Mutating an antibody Fv against a helix-turn-helix regulator

The target is a helix-turn-helix transcriptional regulator from Pseudonocardiaceae, or possibly one domain of it. Its sequence is: MDPQGVMEDDRVRALLRALVRRVHELGPSGGVPLLDTEELGVRCLLLPMNPEPVDVLSPREREIARMVGLGHTNKMIAAVLEISLYTVSTHLRRIFAKLDVSTRAAMVAVLSDNHGLPKSG

The binder is an antibody Fv with heavy (HC) and light (LC) variable domains, and it starts as: VH: QVQLVQSGSELKKPGASVKVSCKASGYNFRDYNINWVRQAPGQGLEWMGWIDPFTGEPTYAQGFTGRFVFSLDTSVSTAYLQISSLKAEDTAVYYCARFYLYGYDEENDEDGEDVWGQGTTVTVSS VL: DIQMTQSPSTLSASVGDRVTITCRASQSVRKWLAWYQQKPGKAPKLLIYKASTLASGVPSRFSGSGSGTEFTLTISSLQPDDFATYYCQQSFYTTLTFGQGTKLEIK

The two are predicted to dock like this:
């Protein structure tokens, strides 16, 4: 079973939520990690999430950004979503503002998994 | 209830400036664009452009890229139209409007609900 | 910018008449054509958007049709309240355009 399959178990999820809540109740510090221990025969490491760039986008904005990444023009996006170019343009202006970018290419780069060096494996 | 309330009528001389305000209420100001529409006496409607309260970015229609400036004060949910170097031909009613296009927080991006201000008459005469 | 041309410029009609106003766009606006009604001294009121969808509270005697470059507004049985000026507006492109208007007068 892969690690994601373990995470889908309802009891595993409940225990993880309780752990995270309890660690926060004990007083998160300015330091990282929130928890780091090897006492249980494995290393248990709890790190605060940094927001991914995609997390600031609405579901609709993510949909439009995905279509841009696939090479769709604004006219094609407008046709597929059955909305106006005015509305597509408004979404893109807001996406660019949220990501602090000024071009479609920059938007795609910021949202890509390629921001760092490729992982080995 | 959603409203756009504009500032009162203005009487100006040629060469002066005017700043028309458009105060929004009843909705999240940042969610919808504000459009400006001009109507000279006895004439039709002219779309002047719009401003996006989320980005602060204006778009101007052809013919309105000079003396006309859109701006915002989001802290008081207000849009502004400033006209500089006023000419007699600027005499008109100026409307602000929130058009049915683009509804940020809805399943339907284009919700079919327009809201118009009551209009502001600007009269430019010597 | 897209040019929007209405016809006729003025239309005289009687209560009970069926009235049709047309709007032609210089380029396709797909279905993003709105119709507005304006009475003297008042802000315009949205009647129809996306060519054929009635706005909230608009009587069913109003209808719209068309797509692309040619559109019509129809009032099936004219009422006294319907004497006004009517504007089409394209709202597909990033710049919007009103037609020049059609004044509907009592005959």
């Amino acid at each position: 079973m892969d690690p994601q399959g373990v995470m889908e178990d309802d009891r595993v999820r409940a225990l993880l939520r309780a752990l995270v809540r309890r660690v926060h109740e004990l007083g998160p510090s300015g330091g990282v990690p929130l928890l780091d221990t090897e006492e249980l025969g494995v290393r248990c490491l709890l790190l605060p999430m940094n927001p991914e760039p995609v997390d600031v986008l609405s579901p609709r904005e993510r949909e439009i950004a995905r279509m841009v990444g696939l090479g769709h023009t604004n006219k094609m996006i407008a046709a597929v979503l059955e909305i106006s170019l005015y509305t597509v343009s408004t979404h893109l202006r807001r996406i660019f503002a949220k990501l602090d970018v000024s071009t479609r290419a920059a938007m795609v780069a910021v949202l890509s998994d390629n921001h760092g060096l490729p992982k080995s494996g | 209830q959603v409203q756009l309330v504009q500032s009162g009528s203005e009487l100006k001389k040629p060469g002066a400036s005017v700043k028309v305000s458009c105060k929004a209420s009843g909705y999240n100001f940042r969610d919808y664009n504000i459009n400006w529409v001009r109507q000279a006496p006895g004439q039709g409607l002219e779309w002047m452009g719009w401003i996006d309260p989320f980005t602060g970015e204006p778009t101007y229609a052809q013919g309105f890229t000079g003396r006309f400036v859109f701006s915002l004060d989001t802290s008081v949910s207000t849009a502004y139209l400033q006209i500089s170097s006023l000419k007699a031909e600027d005499t008109a009613v100026y409307y602000c409007a929130r058009f049915y296009l683009y509804g940020y927080d809805e399943e339907n991006d284009e919700d079919g609900e327009d809201v118009w201000g009551q209009g502001t008459t600007v009269t430019v005469s010597s | 910018d897209i040019q929007m041309t209405q016809s006729p410029s003025t239309l005289s009609a009687s209560v009970g008449d069926r009235v049709t106003i047309t709007c032609r766009a210089s380029q396709s606006v797909r279905k993003w054509l709105a119709w507005y009604q304006q009475k003297p001294g008042k802000a315009p009121k949205l009647l129809i958007y996306k060519a054929s969808t009635l706005a909230s509270g608009v009587p069913s005697r109003f209808s719209g049709s068309g797509s692309g470059t040619e559109f019509t507004l129809t009032i099936s049985s004219l009422q006294p309240d319907d004497f006004a000026t009517y504007y089409c507006q394209q709202s597909f492109y990033t710049t919007l355009t009103f037609g020049q208007g059609t004044k509907l007068e009592i005959k």

The site is largely helical. It runs through target residues from Ala78 to Lys98, including a loop from Glu82 to Ser84, and extends to Ser58, Arg60 and Glu61. It offers nonpolar and aromatic surface at Ile83, Leu85 and Tyr86, and positive charge at Arg60, Arg93, Arg94 and Lys98.

Binder residues are marked HC or LC, and unmarked residues belong to the target. Numbering is sequential along each chain and follows no antibody scheme. Every structure and binding effect described here is computed rather than measured. Each mutant is made from the best design so far, the incumbent, and compared with it.

1. Does mutating LC serine 91 to leucine strengthen predicted binding to the target? Prediction: No, binding stays about the same, and the starting design remains the incumbent. The serine, in CDR-L3, only grazes Ser84 and Tyr86. The leucine hydrogen-bonds to Ser84 through its backbone, but its larger side chain finds no steady partner on the target, which may be why it adds so little.

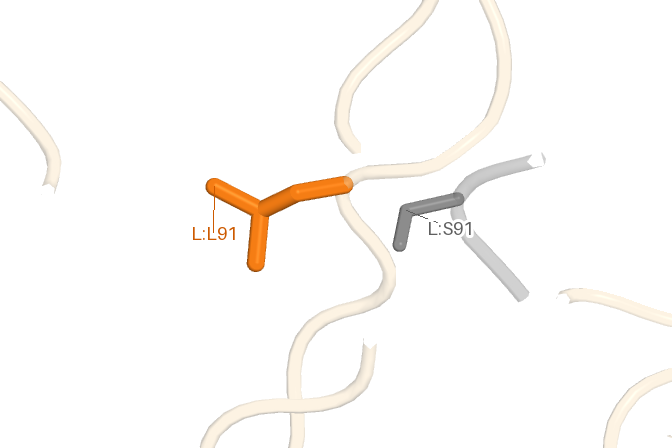
LC serine 91 to leucine, with the old side chain gray and the new one orange; target residues, blue in close-ups, are too distant to be drawn here. Dashes in these pictures mark polar contacts in a single prediction; the discussion ignores those that don't recur across predictions.

2. What is the expected affinity change for the mutant combining HC aspartate 52 to serine with LC tyrosine 93 to asparagine? Prediction: A large decrease, so neither mutation is kept. In the incumbent, HC Asp52 in CDR-H2 forms a salt bridge with Arg94, and LC Tyr93 in CDR-L3 rests against Leu85. The mutant cannot be placed reliably on the target, so its contacts are unknown. Losing both a charge pair and a nonpolar contact is a plausible cause, but their effects cannot be separated.

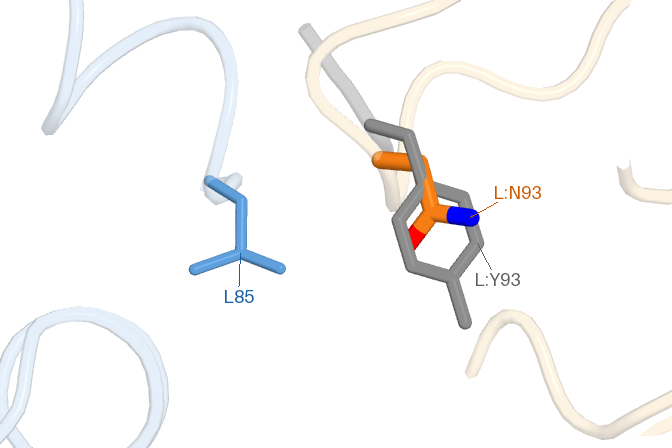
LC tyrosine 93 to asparagine, shown with target Leu85.

3. Compared with the incumbent, does the mutant with HC leucine 101 to aspartate and HC tyrosine 102 to aspartate have improved modelled binding? Prediction: No, binding is on a par, and the incumbent stays. In CDR-H3, HC Leu101 lies against Tyr86, while HC Tyr102 spreads over Thr87, Thr90, His91 and Arg94. After mutation, HC Asp101 only brushes Thr87, and HC Asp102 meets Ile83 and hydrogen-bonds to Thr87. HC Tyr104 also settles against His91, so the new contacts may roughly offset the lost ones.

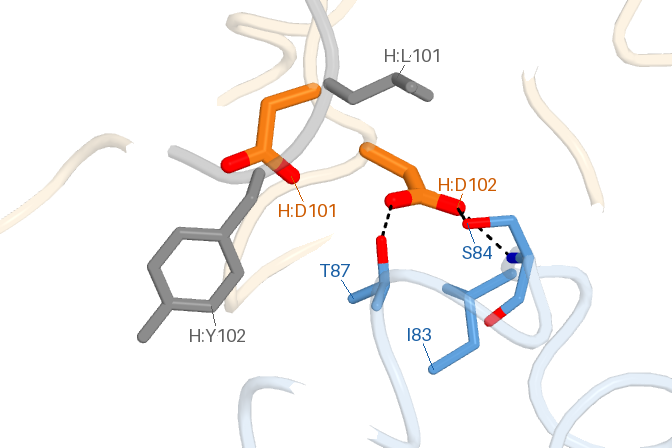
HC leucine 101 to aspartate and HC tyrosine 102 to aspartate, with the old binder laid onto the new pose beside target Ile83, Ser84 and Thr87.

4. Should HC tyrosine 102 to aspartate, on its own, go into the affinity-maturation round? Prediction: Yes; it seems to boost binding, and this mutant becomes the incumbent. The ring's contacts with Thr87, Thr90, His91 and Arg94 give way to a hydrogen bond from the aspartate to Tyr86, and HC Arg30 loses its backbone hydrogen bond to Arg94. A carboxylate is a good partner for a tyrosine hydroxyl and may also suit this basic surface. The contrast with mutant 3 suggests that aspartate at HC 101 cancels the benefit.

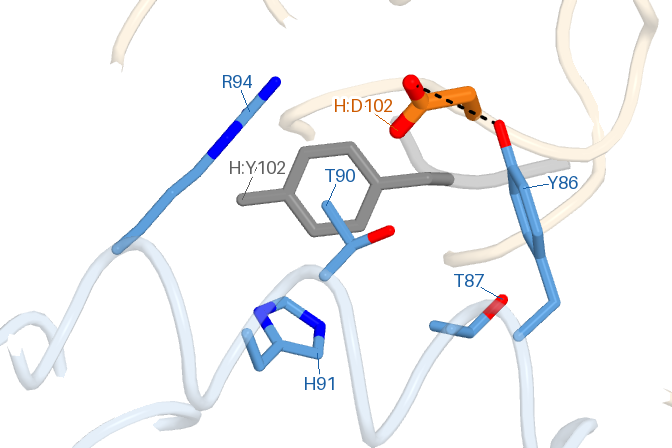
HC tyrosine 102 to aspartate, shown with target Tyr86, Thr87, Thr90, His91 and Arg94.

5. Does mutating LC serine 91 to glutamate strengthen predicted binding? Prediction: No, binding gets weaker, and the serine is retained. Faint contact with Ser84 and Tyr86 is replaced by a backbone hydrogen bond to Ser84. Elsewhere, HC Glu57 gains a backbone hydrogen bond to Arg93, and HC Glu106 parts from Pro59. Since leucine makes the same bond to Ser84 without penalty, the cost may come from placing a charge here with no positive partner.

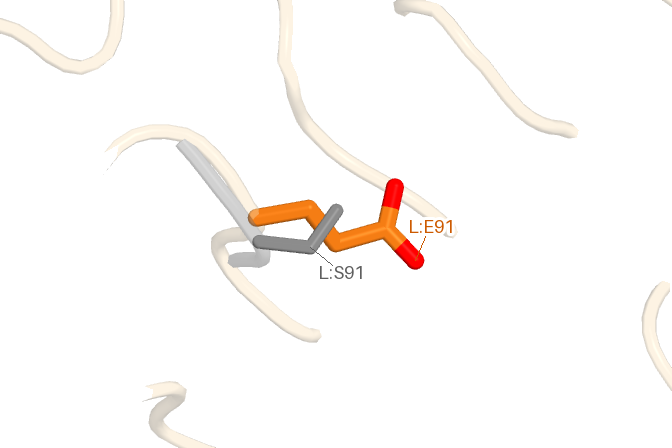
LC serine 91 to glutamate, with no target residue near enough to be drawn.

6. What is the expected affinity change for LC phenylalanine 92 to leucine? Prediction: A large decrease, leaving the incumbent in place. This CDR-L3 phenylalanine presses against Ser84 and Leu85, while its main chain hydrogen-bonds to those of Leu85 and Tyr86. Leucine keeps the main-chain bonds and the Ser84 contact but loses the packing with Leu85. HC Asn33 gains a hydrogen bond to Thr90, apparently too little to replace the broad nonpolar face of the ring.

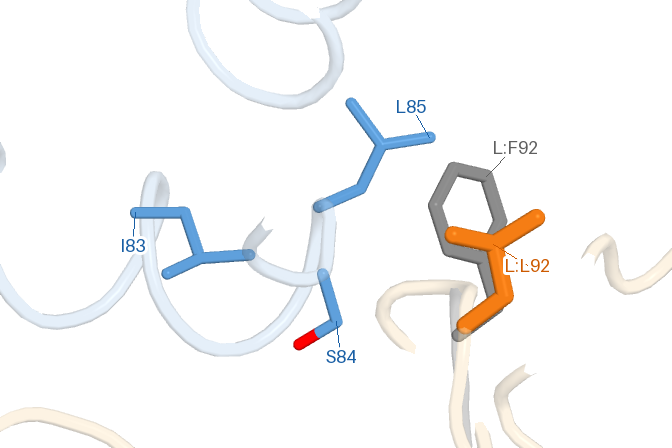
LC phenylalanine 92 to leucine, shown with target Ile83, Ser84 and Leu85.

7. Compared with the incumbent, does the mutant with HC aspartate 31 to glutamate and HC leucine 101 to isoleucine have improved modelled binding? Prediction: Yes, binding improves, and both mutations pass into the new incumbent. HC 31, in CDR-H1, makes a backbone hydrogen bond to Arg94 before and after, and HC 101 stays against Tyr86. HC Glu57 loses its salt bridge with Arg93. These contacts do not explain the gain, and this mutant alone cannot assign it to either mutation.

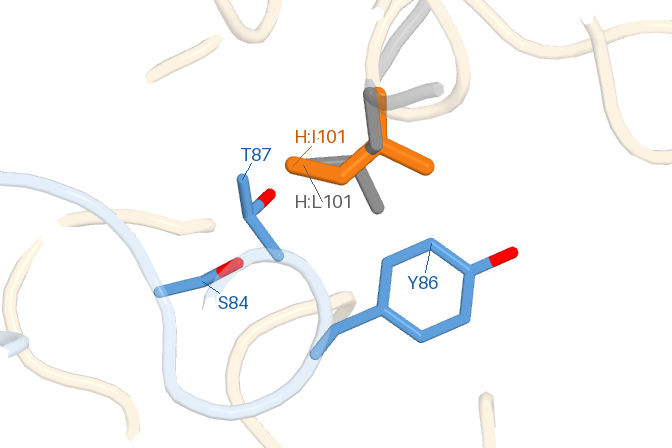
HC leucine 101 to isoleucine, shown with target Ser84, Tyr86 and Thr87.

8. Should LC phenylalanine 92 to serine go into the affinity-maturation round? Prediction: No; it seems to undermine binding severely, and it is dropped. Serine keeps the main-chain hydrogen bond with Leu85 but loses the one with Tyr86, along with the packing against Ser84 and Leu85. LC Arg30 picks up a hydrogen bond to the backbone of Ile83. With both leucine and serine faring badly, the position appears to need a side chain large enough to cover Leu85.

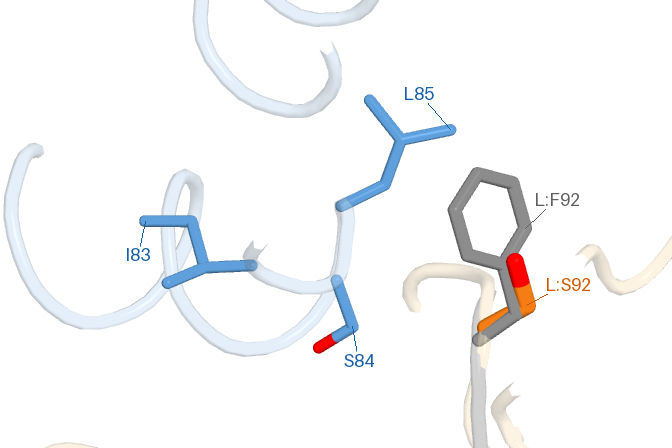
LC phenylalanine 92 to serine, shown with target Ile83, Ser84 and Leu85.

9. Does combining HC threonine 55 to valine with HC aspartate 102 to phenylalanine strengthen predicted binding? Prediction: No, binding gets much weaker, and neither mutation is kept. In CDR-H2, the threonine touches Arg93, whereas the valine reaches Arg94 as well. The phenylalanine gives up the aspartate's hydrogen bond and packing with Tyr86 and lies across Thr87, Thr90, His91 and Arg94, like the original tyrosine. Meanwhile, Arg93 loses its salt bridge with HC Asp52 and its packing with HC Asp52 and HC Glu57. The added nonpolar contact probably fails to repay these losses, though neither mutation can be blamed alone.

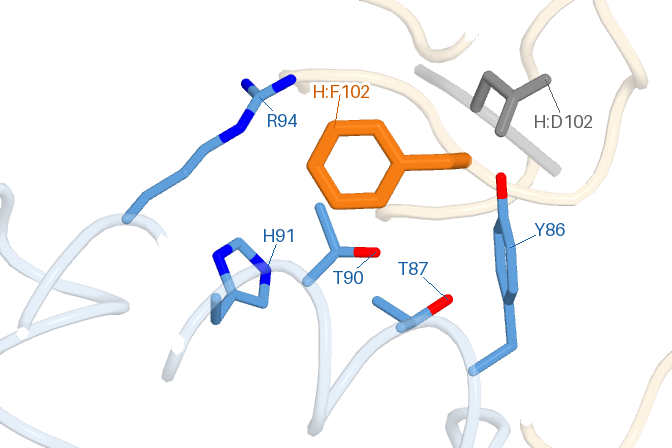
HC aspartate 102 to phenylalanine, shown with target Tyr86, Thr87, Thr90, His91 and Arg94.

10. What is the expected affinity change for HC aspartate 102 to proline? Prediction: A large decrease, so the aspartate stays. Where the aspartate leans on Tyr86 and hydrogen-bonds to it, proline makes no lasting target contact. HC Asp52 and HC Thr55 lose their packing with Arg93, and HC Glu106 leaves Pro59, although HC Glu31 gains a salt bridge with Arg94. Proline's side chain cannot hydrogen-bond, and its rigid ring may also reshape CDR-H3.

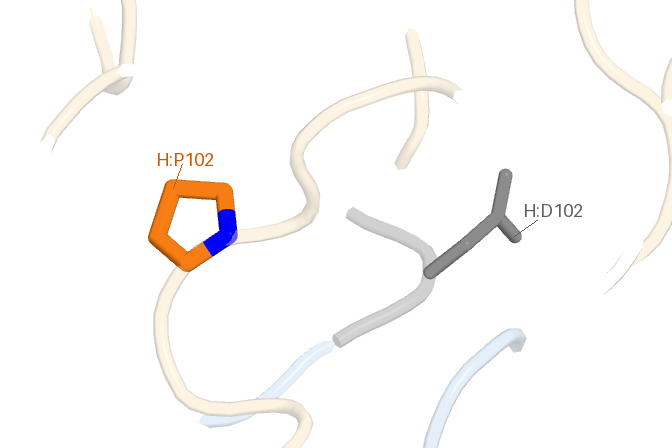
HC aspartate 102 to proline, with the old binder laid onto the new pose and no target residue near enough to be drawn.

11. Compared with the incumbent, does the HC proline 58 to threonine mutant have improved modelled binding? Prediction: Yes, binding improves, and this mutant takes over as incumbent. Neither residue at this CDR-H2 position holds a steady contact with the target, and elsewhere HC Glu106 loses touch with Pro59, so the contacts leave the gain unexplained. One possibility is that removing proline lets the neighbouring backbone settle more comfortably.

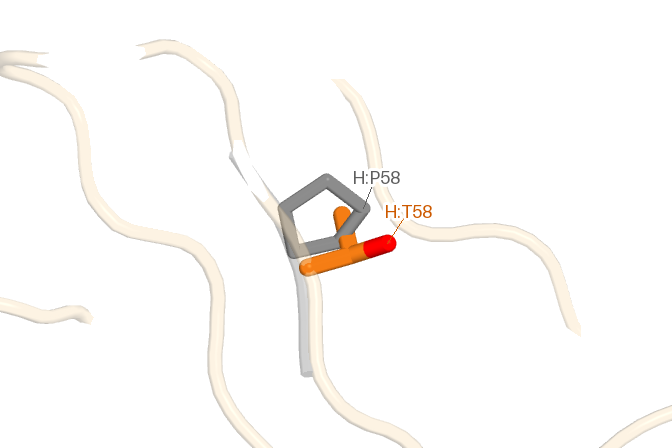
HC proline 58 to threonine, with no target residue near enough to be drawn.

12. Should HC glutamate 31 to aspartate go into the affinity-maturation round? Prediction: Optional; binding seems unaffected, and the incumbent keeps its glutamate. Both residues hydrogen-bond to Arg94 through the backbone, which may explain why side-chain length matters little. HC Glu106 also regains contact with Pro59. Because this reversal undoes half of mutant 7 at no clear cost, HC Ile101 is the likelier source of that earlier gain.

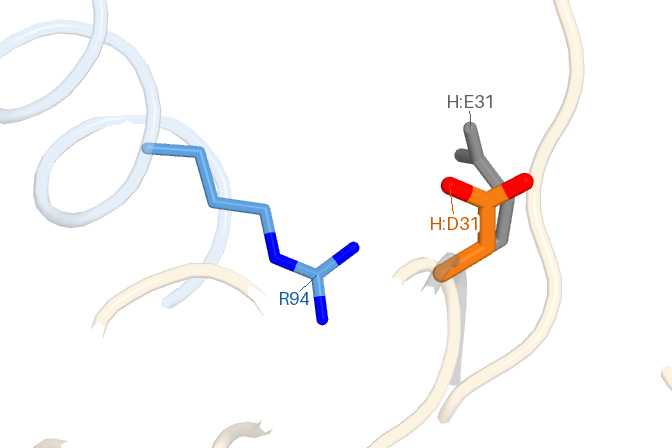
HC glutamate 31 to aspartate, shown with target Arg94.

13. Does mutating HC tyrosine 104 to glutamine strengthen predicted binding? Prediction: No, binding gets weaker, and the tyrosine is retained. This CDR-H3 tyrosine hydrogen-bonds to Ser58 and rests against His91, whereas glutamine bonds to Thr87 instead. HC Asp109 also loses its salt bridge with Arg60, its packing with Thr87 and its hydrogen bond to His91. The ring may therefore help position the rest of the loop, besides making contacts of its own.

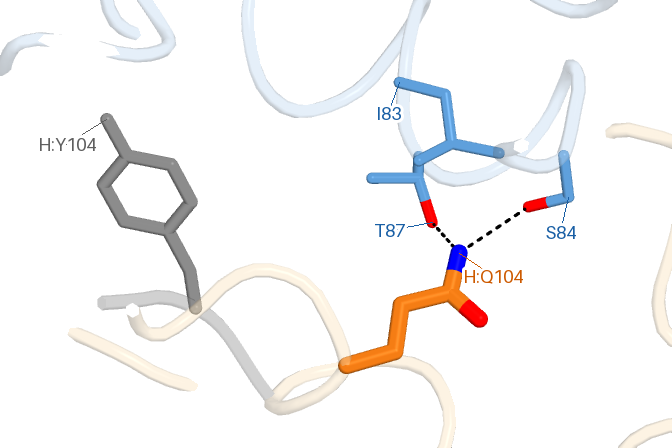
HC tyrosine 104 to glutamine, with the old binder laid onto the new pose beside target Ile83, Ser84 and Thr87.

14. What is the expected affinity change for LC arginine 30 to lysine? Prediction: None to speak of, and the incumbent is unchanged. The arginine, in CDR-L1, skims Ala78 and Ala79, and the lysine skims only Ala79. A swap that preserves charge at the rim of the interface probably has little to disturb.

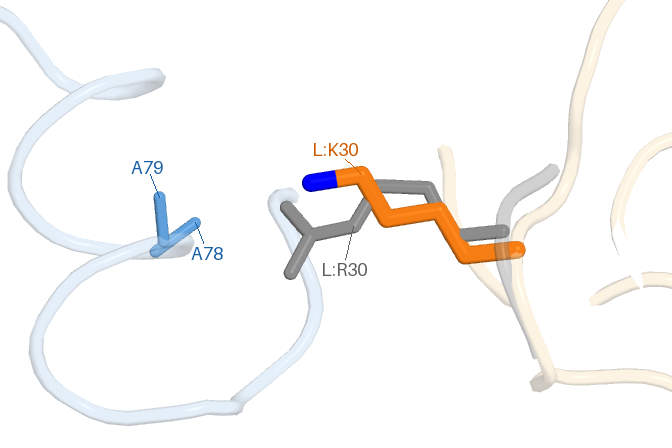
LC arginine 30 to lysine, shown with target Ala78 and Ala79.

The best design overall is mutant 11, which has a confidently modelled interface and is predicted to bind far better than the start. Its LC is unchanged, and its HC carries aspartate 31 to glutamate, proline 58 to threonine, leucine 101 to isoleucine and tyrosine 102 to aspartate. Its sequence is: VH: QVQLVQSGSELKKPGASVKVSCKASGYNFREYNINWVRQAPGQGLEWMGWIDPFTGETTYAQGFTGRFVFSLDTSVSTAYLQISSLKAEDTAVYYCARFYIDGYDEENDEDGEDVWGQGTTVTVSS VL: DIQMTQSPSTLSASVGDRVTITCRASQSVRKWLAWYQQKPGKAPKLLIYKASTLASGVPSRFSGSGSGTEFTLTISSLQPDDFATYYCQQSFYTTLTFGQGTKLEIK

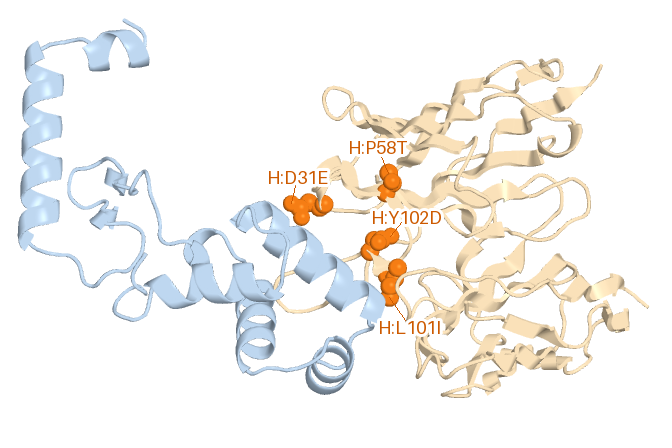
The whole final complex, with the target pale blue, the binder pale orange and the side chains that differ from the start as orange spheres.

Against this target, the predictions favor a binder that surrounds Tyr86 with both nonpolar surface and hydrogen-bond partners. HC Trp50, HC Ile101 and LC Leu96 supply the former, and HC Asn33 and HC Asp102 the latter. They also favor aromatic rings on either side: phenylalanine at LC 92 against Ser84 and Leu85, and tyrosine at HC 104 against His91. Acidic side chains meet the target's arginines, with HC Asp52 pairing with Arg93 and Arg94, HC Glu57 with Arg93, and HC Asp109 with Arg60. HC Glu110 and LC Trp32 hold the loop around Ile83, and HC Phe54 covers Arg94, Ala97 and Lys98, though these binder positions are untested. Away from direct contact, threonine is favored over proline at HC 58.

The predictions argue against shrinking LC Phe92, putting glutamine at HC 104, or placing glutamate at LC 91 or aspartate at HC 101. They also disfavor proline or an aromatic ring in place of HC Asp102, and the joint loss of HC Asp52 and LC Tyr93. Swaps that preserve charge at HC 31 and LC 30 are expected to make little difference.